Mutations in an antibody Fv directed at an AlpA family regulator

The target is an AlpA family phage regulatory protein from Gammaproteobacteria, possibly one domain of it. The site comprises a helix bearing tryptophan and leucine, the following loop and nearby charged residues.

Target sequence: MSDTAKRAIPETGFLRLTDVLQFIPISRSTWWLWVANGKAPAPIKLGPKTTAWKAEEISAFIEELSNRGKL

Starting Fv: VH: EVQLVQSGAEVKKPGESLKISCKGSGYTDDDYNIGWVRQMPGKGLEWMGVISFYRGTARYSPSFQGQVTISADKSISTAYLQWSSLKASDTAMYYCARQHVIKTPDPPIIKLDVWGKGTTVTVSS VL: QSVLTQPPSASGTPGQRVTISCSGSSSDIEDAYIYWYQQLPGTAPKLFIYRNDERPSGVPDRFSGSKSGTSASLAISGLRSEDEADYYCAAGDPGFNPGVFGTGTKVTVL

Co-folded model of the target and the binder:
Amino acid sequence: MSDTAKRAIPETGFLRLTDVLQFIPISRSTWWLWVANGKAPAPIKLGPKTTAWKAEEISAFIEELSNRGKL
Amino acid sequence: EVQLVQSGAEVKKPGESLKISCKGSGYTDDDYNIGWVRQMPGKGLEWMGVISFYRGTARYSPSFQGQVTISADKSISTAYLQWSSLKASDTAMYYCARQHVIKTPDPPIIKLDVWGKGTTVTVSS
Amino acid sequence: QSVLTQPPSASGTPGQRVTISCSGSSSDIEDAYIYWYQQLPGTAPKLFIYRNDERPSGVPDRFSGSKSGTSASLAISGLRSEDEADYYCAAGDPGFNPGVFGTGTKVTVL
């Protein structure tokens, strides 16, 4: 298995925005628009200036996006 | 133009269920949310939660999580606020509002720019 | 749960300037836009300020907003009797939409 080209999302833990965008290759502004519209998972604040997403919610969202394409 | 029409006033007893509605008209944009706001008599505004018509998913403020259900029927442009068992403390005015989201570099503009006239709910024995 | 604190009341005479503060107990205000809503007696709230200092079409330019750090302000210049209302700040961010309202300020025109 390639250790860089096929990096898997952790089963648990947190992803920062730059990590999320590695798996979901859209712009920052589009991602924030999706979050604000309820189209993407809501973030969690790990600290006052630290925003992240639960890895399992990002995995579920990627699966949801794949199913939109089939439908 | 966008309008939100809320269902009529409700008088209920503790323990009864209730579902109130907010019907939107004039929308052509799939990228909007409907938020619910409580105002208890003589008190301020409280954010309850929001539902996206796109995913049909609701997000709740912490104090309302598990206390109410927010749902939607996209086919008739209607959002709902629902209680399984009303309490006297649920006596309040309930507003719905369109949350219009505008893309910016970061963060987005989020406006509650269209409001319903409110639904009065009175819960008394 | 975060709370945005406002003075419970403010007053002025016609023509004066009234300023309403909005302060947060969390740093979330710094990373979010501040909004202001006017609520006339017996009516639904109306958006008066968005993105800290922008006015929707139809809101008089005597209403102005500002934000610095974890504090925001609404100023009403040239106070008029029709400005007698409750005013609420709100903080919004992408995850919380707009997440929290302030405690509200009743403006009285003397």

Numbering is sequential along each chain, and residues without a heavy-chain or light-chain label belong to the target. All structures and outcomes are computed predictions, not measurements. Each variant is built on and compared with the working design, the best so far, which changes only where stated.

Light-chain D28I replaces a CDR-L1 aspartate that has no steady target contact. The variant is predicted to bind as before. The isoleucine also makes no lasting contact, so swapping charge for hydrophobicity here probably matters little.

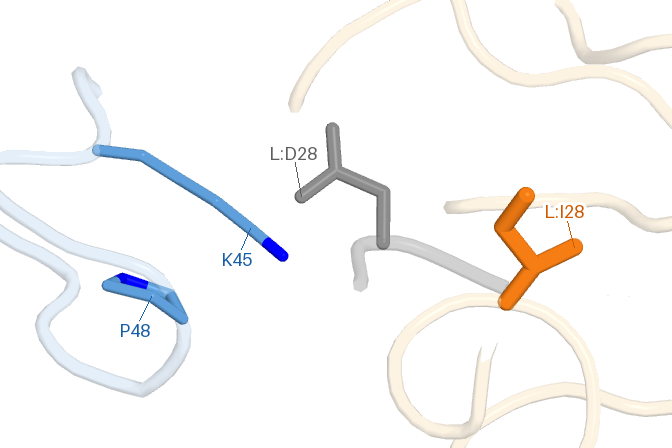
Light-chain D28I near Lys45 and Pro48, with the old side chain gray, the new one orange and target residues blue. In every panel, a dashed line is a polar contact in that particular model; the description keeps to bonds found in a majority of the models.

Heavy-chain Y32T and Y54W replace, respectively, a tyrosine without stable contacts and one that lies against Lys39 and Arg68, hydrogen bonding to the latter. With both introduced, predicted affinity holds steady. The threonine stays clear of the target, while the tryptophan loses the hydrogen bond but reaches Leu71, perhaps an even trade.

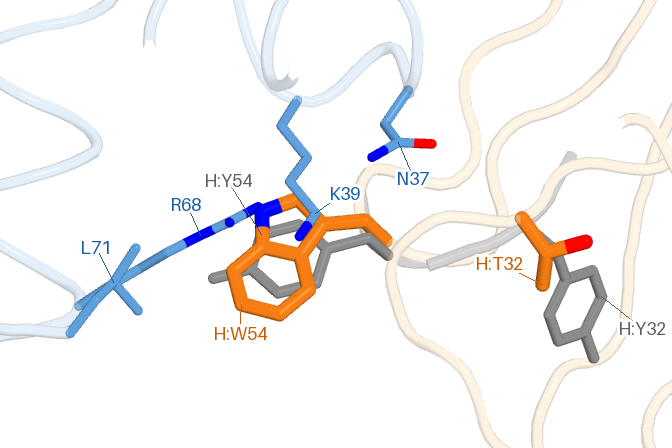
Heavy-chain Y54W and Y32T with Asn37, Lys39, Arg68 and Leu71.

Heavy-chain Y54F removes that same tyrosine's hydroxyl, and heavy-chain I110M replaces an isoleucine resting on Ala36. The model indicates that the pair likely enhances binding, and it enters the working design. The phenylalanine keeps its packing, the methionine only grazes Ala36, and light-chain Phe96 reaches Thr51. The Arg68 hydrogen bond and a salt bridge from heavy-chain Asp31 to Lys39 disappear, so the contacts offer no clear explanation.

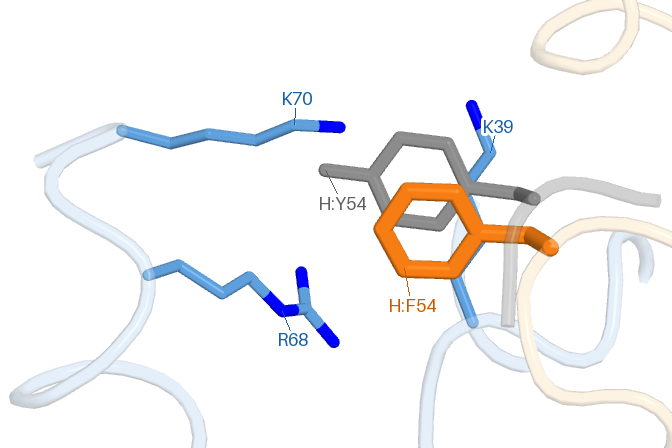
Heavy-chain Y54F with Lys39, Arg68 and Lys70.

Heavy-chain N33P replaces a CDR-H1 asparagine that touches Asn37 and hydrogen bonds to the Ala36 backbone. Predicted binding is stronger, and the mutation is retained. Proline still meets Asn37, and heavy-chain Gln99 takes over the bond to Ala36. Heavy-chain Arg59 reaches Ala42, and light-chain Ser26 bonds to Lys49. The rigid ring may hold the loop in a favorable shape.

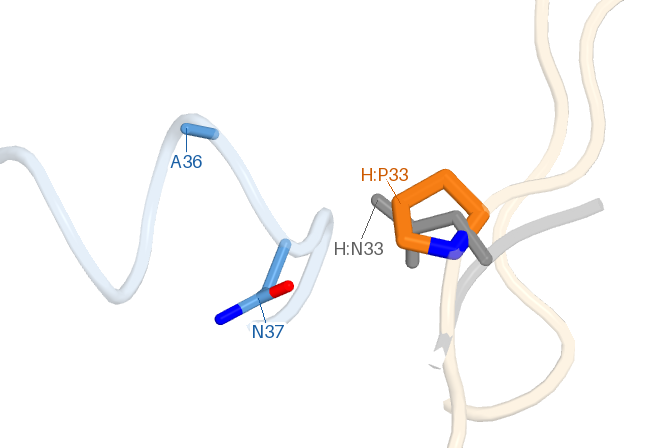
Heavy-chain N33P with Ala36 and Asn37.

Light-chain D93N and G95P alter an aspartate salt-bridged to Lys45 and a glycine that skims Trp32, Val35, Ala42 and Pro43. Per the model, they probably impair recognition. The proline packs against Val35 and Pro43, but the neutral asparagine leaves Lys45, and several heavy-chain contacts lapse. Lost charge or a constrained CDR-L3 could be responsible.

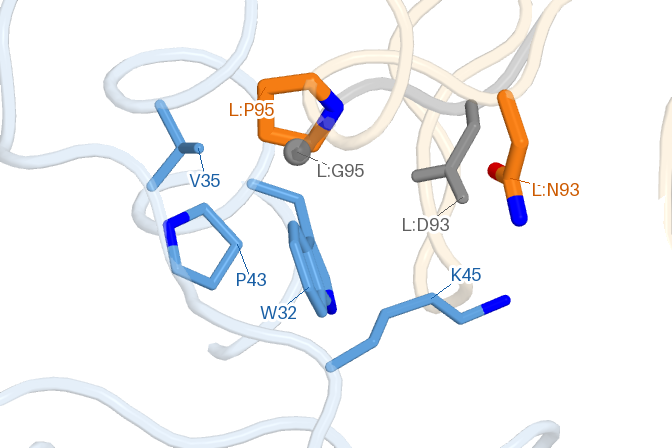
Light-chain G95P and D93N with Trp32, Val35, Pro43 and Lys45.

Heavy-chain S52T and R55Q both fall in CDR-H2. The serine hydrogen bonds to the Asn37 backbone and touches Gly38, while the arginine lies along Gly38 and Lys39 and pairs with Glu64, close to the like-charged Arg68. Binding is expected to decrease sharply, and no reliable complex emerges. Glutamine cannot form the salt bridge and threonine may crowd the backbone, but their effects are not separated.

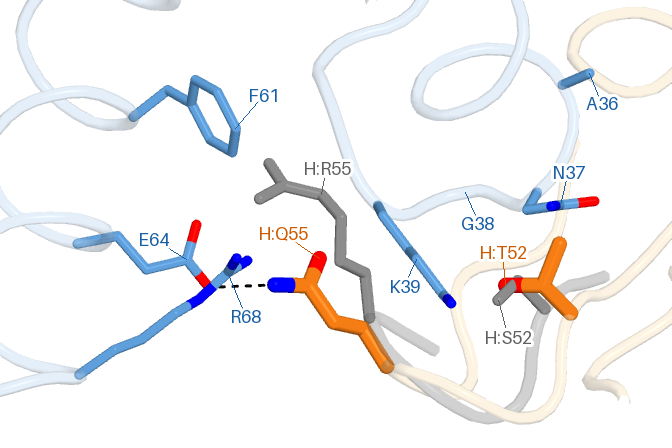
Heavy-chain R55Q and S52T with Asn37, Gly38, Lys39, Glu64 and Arg68.

Heavy-chain H100D changes a CDR-H3 histidine with no persistent target contact. The variant is predicted to bind far more loosely and cannot be placed with confidence. Direct contacts do not explain this, although the histidine may support the loop's conformation.

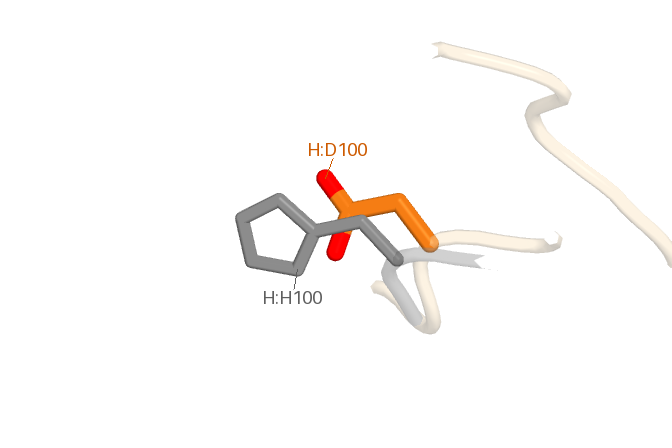
Heavy-chain H100D, with no target residue close enough to draw.

Heavy-chain F54Y restores the hydroxyl to the ring lying on Lys39 and Arg68. Modelled affinity is about unchanged. The tyrosine touches only Lys39, and the light-chain Ser26 hydrogen bond is lost. The hydroxyl appears unimportant, which tentatively points to heavy-chain I110M as the source of the earlier gain.

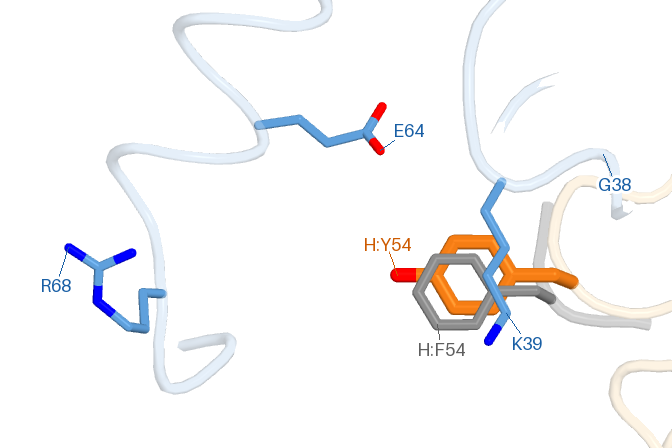
Heavy-chain F54Y with Gly38, Lys39, Glu64 and Arg68.

Heavy-chain I102T replaces an isoleucine that only brushes Leu33. The model suggests that it diminishes binding. Threonine brushes Leu33 too, but light-chain Pro94 loses Trp32 and light-chain Ser26 loses Lys49. The smaller, polar side chain may affect the fit indirectly through CDR-H3.

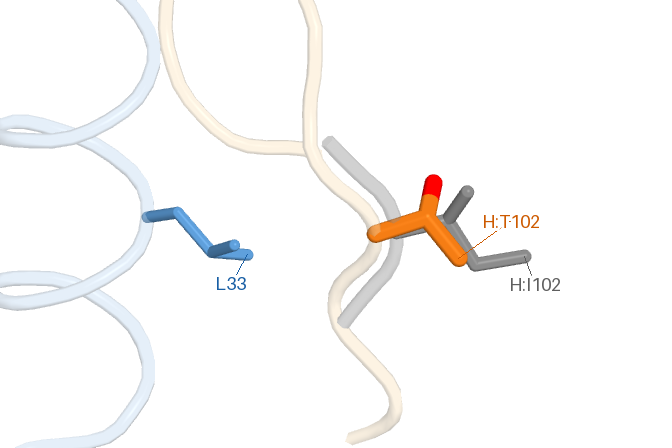
Heavy-chain I102T with Leu33.

Heavy-chain S52Y replaces the serine bonded to the Asn37 backbone, and light-chain P94A replaces a proline packed against Trp32. Computed binding is weaker. The tyrosine covers Asn37 and Gly38 without the hydrogen bond, and the alanine scarcely reaches Trp32 and Pro43. Either loss could account for the decline.

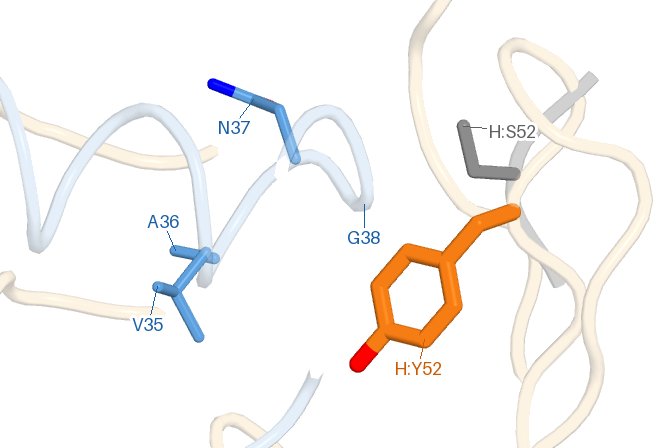
Heavy-chain S52Y with Val35, Ala36, Asn37 and Gly38.

Light-chain P94F and F96L change that same proline and a phenylalanine spanning Pro43, Ile44, Lys45 and Thr51. According to the model, recognition probably suffers. The new phenylalanine hardly touches Trp32 despite its size, and the leucine trades the broad patch for Val35. Poorer packing at either position is a plausible cause.

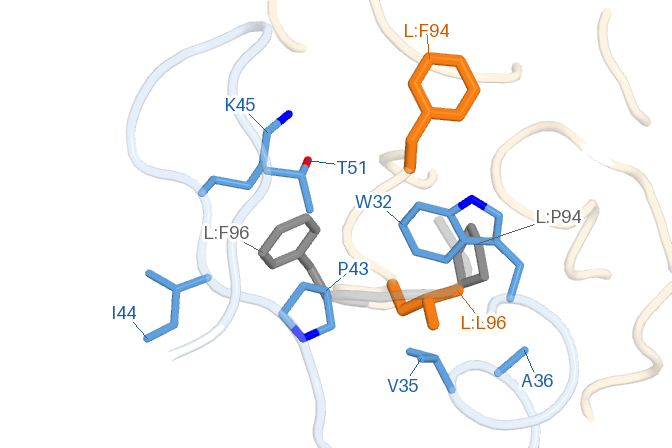
Light-chain F96L and P94F with Trp32, Val35, Pro43, Ile44, Lys45 and Thr51.

Heavy-chain P33Y replaces the proline resting on Asn37. Binding is expected to fall far below that of the working design, and the model finds no convincing pose. A site that accommodates asparagine and proline probably lacks room for tyrosine.

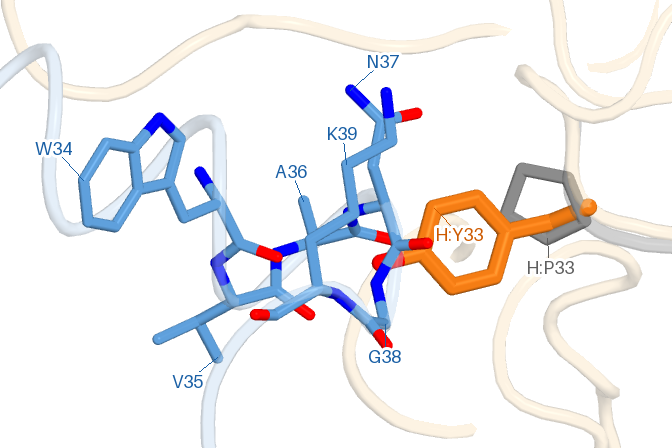
Heavy-chain P33Y, overlaid on the working design's pose, with target residues Trp34 through Lys39.

Heavy-chain V101F enlarges a valine nestled against Leu33, Ala36 and Asn37. The variant is predicted to bind more loosely. Phenylalanine keeps only Ala36, and although heavy-chain Pro107 reaches Trp32, light-chain Pro94 leaves it. The ring seems too bulky to sit against the helix as valine does.

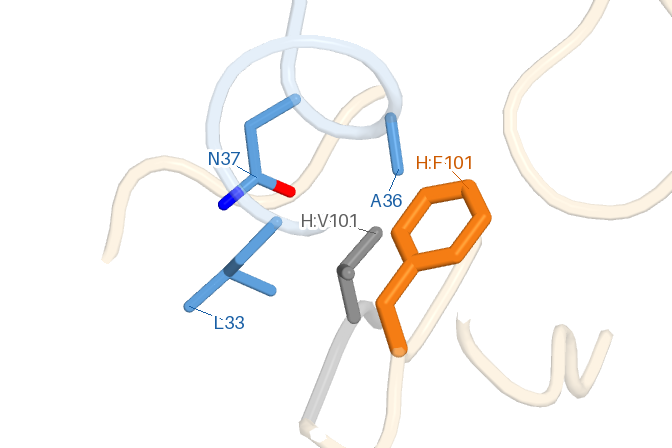
Heavy-chain V101F with Leu33, Ala36 and Asn37.

Light-chain G95I adds a side chain where glycine lightly touches Trp32, Val35, Ala42 and Pro43. Predicted affinity falls. Isoleucine packs against Trp32, Val35, Ala36 and Pro43, but heavy-chain Arg59, Gln99 and Met110 lose contacts as others form. Filling this space may displace neighbors, consistent with the earlier proline variant.

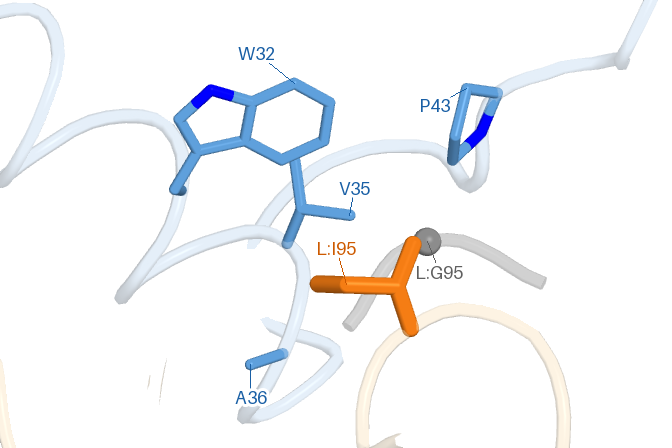
Light-chain G95I with Trp32, Val35, Ala36 and Pro43.

Heavy-chain D31G and P107L replace an aspartate that now just grazes Asn37 and a proline with no steady contact. The model indicates that binding likely improves, and both are carried forward. Neither new residue engages the target consistently. Heavy-chain Pro108 gains Ala36, heavy-chain Val101 loses Leu33, and the heavy-chain Gln99 and light-chain Ser26 hydrogen bonds vanish. Added loop flexibility may help, but the contacts do not establish a cause.

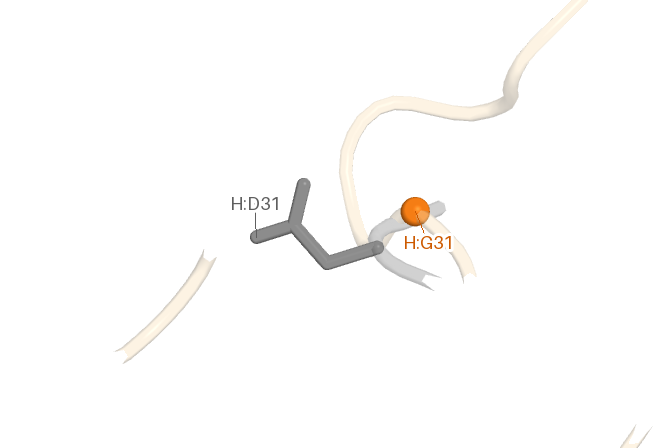
Heavy-chain D31G, with no target residue near enough to draw.

Heavy-chain Y32N replaces a tyrosine now in marginal contact with Asn37. Predicted binding is stronger, and this becomes the working design. The asparagine stays off the target, but heavy-chain Phe54 gains Asn37 and light-chain Pro94 gains Val35, while contacts with Ala40 and Lys45 lapse. The benefit is probably indirect and may depend on context, since the earlier variant with threonine here showed none.

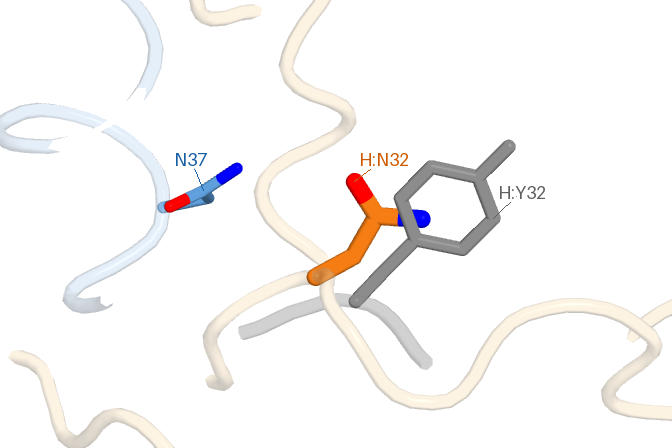
Heavy-chain Y32N with Asn37.

Heavy-chain G31T and R55G replace a glycine at the edge of Asn37 and the arginine that covers Gly38 and Lys39 and pairs with Glu64. Per the model, they probably impair recognition severely. The threonine only skims Asn37 and Lys39, the new glycine makes no steady contact, and heavy-chain Phe54 leaves Asn37. Losing the arginine is the likelier cause, though it is not tested alone.

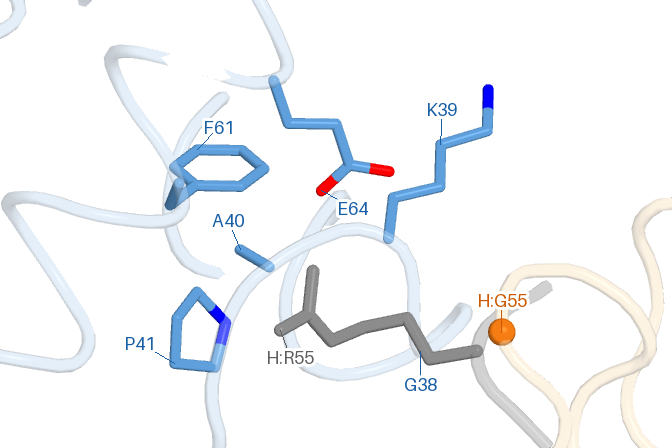
Heavy-chain R55G with Gly38, Lys39, Ala40, Pro41, Phe61 and Glu64.

The best design carries heavy-chain D31G, Y32N, N33P, Y54F, P107L and I110M with an unchanged light chain. It is predicted to bind far better than the starting Fv, with moderate confidence in the interface.

Final Fv: VH: EVQLVQSGAEVKKPGESLKISCKGSGYTDDGNPIGWVRQMPGKGLEWMGVISFFRGTARYSPSFQGQVTISADKSISTAYLQWSSLKASDTAMYYCARQHVIKTPDLPIMKLDVWGKGTTVTVSS VL: QSVLTQPPSASGTPGQRVTISCSGSSSDIEDAYIYWYQQLPGTAPKLFIYRNDERPSGVPDRFSGSKSGTSASLAISGLRSEDEADYYCAAGDPGFNPGVFGTGTKVTVL

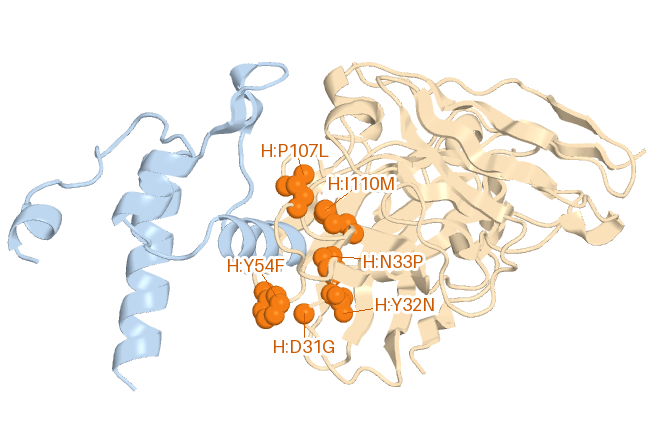
The final complex, with the target pale blue, the binder pale orange and side chains that differ from the start as orange spheres.

The predictions favor nonpolar side chains of modest size against the helix. Heavy-chain Leu107 and Pro108 and light-chain Pro94 cover Trp32 in the final model, while heavy-chain Val101 and Met110 meet Ala36 and heavy-chain Pro33 meets Asn37. Around Asn37 to Lys39, they favor a small hydrogen-bonding serine at heavy-chain 52 and an aromatic ring at heavy-chain 54. Heavy-chain Arg55 supplies a positive charge for Glu64, light-chain Asp31 a negative one for Lys49, and heavy-chain Lys103 hydrogen bonds to Thr30, although none of these three is tested alone.

The predictions disfavor large rings at heavy-chain 33 and 101, added bulk at light-chain 95, and the variants that replace heavy-chain Arg55 or light-chain Asp93, Pro94 or Phe96. They also favor keeping heavy-chain His100 and Ile102, which have little or no target contact but may shape the loop that binds the helix.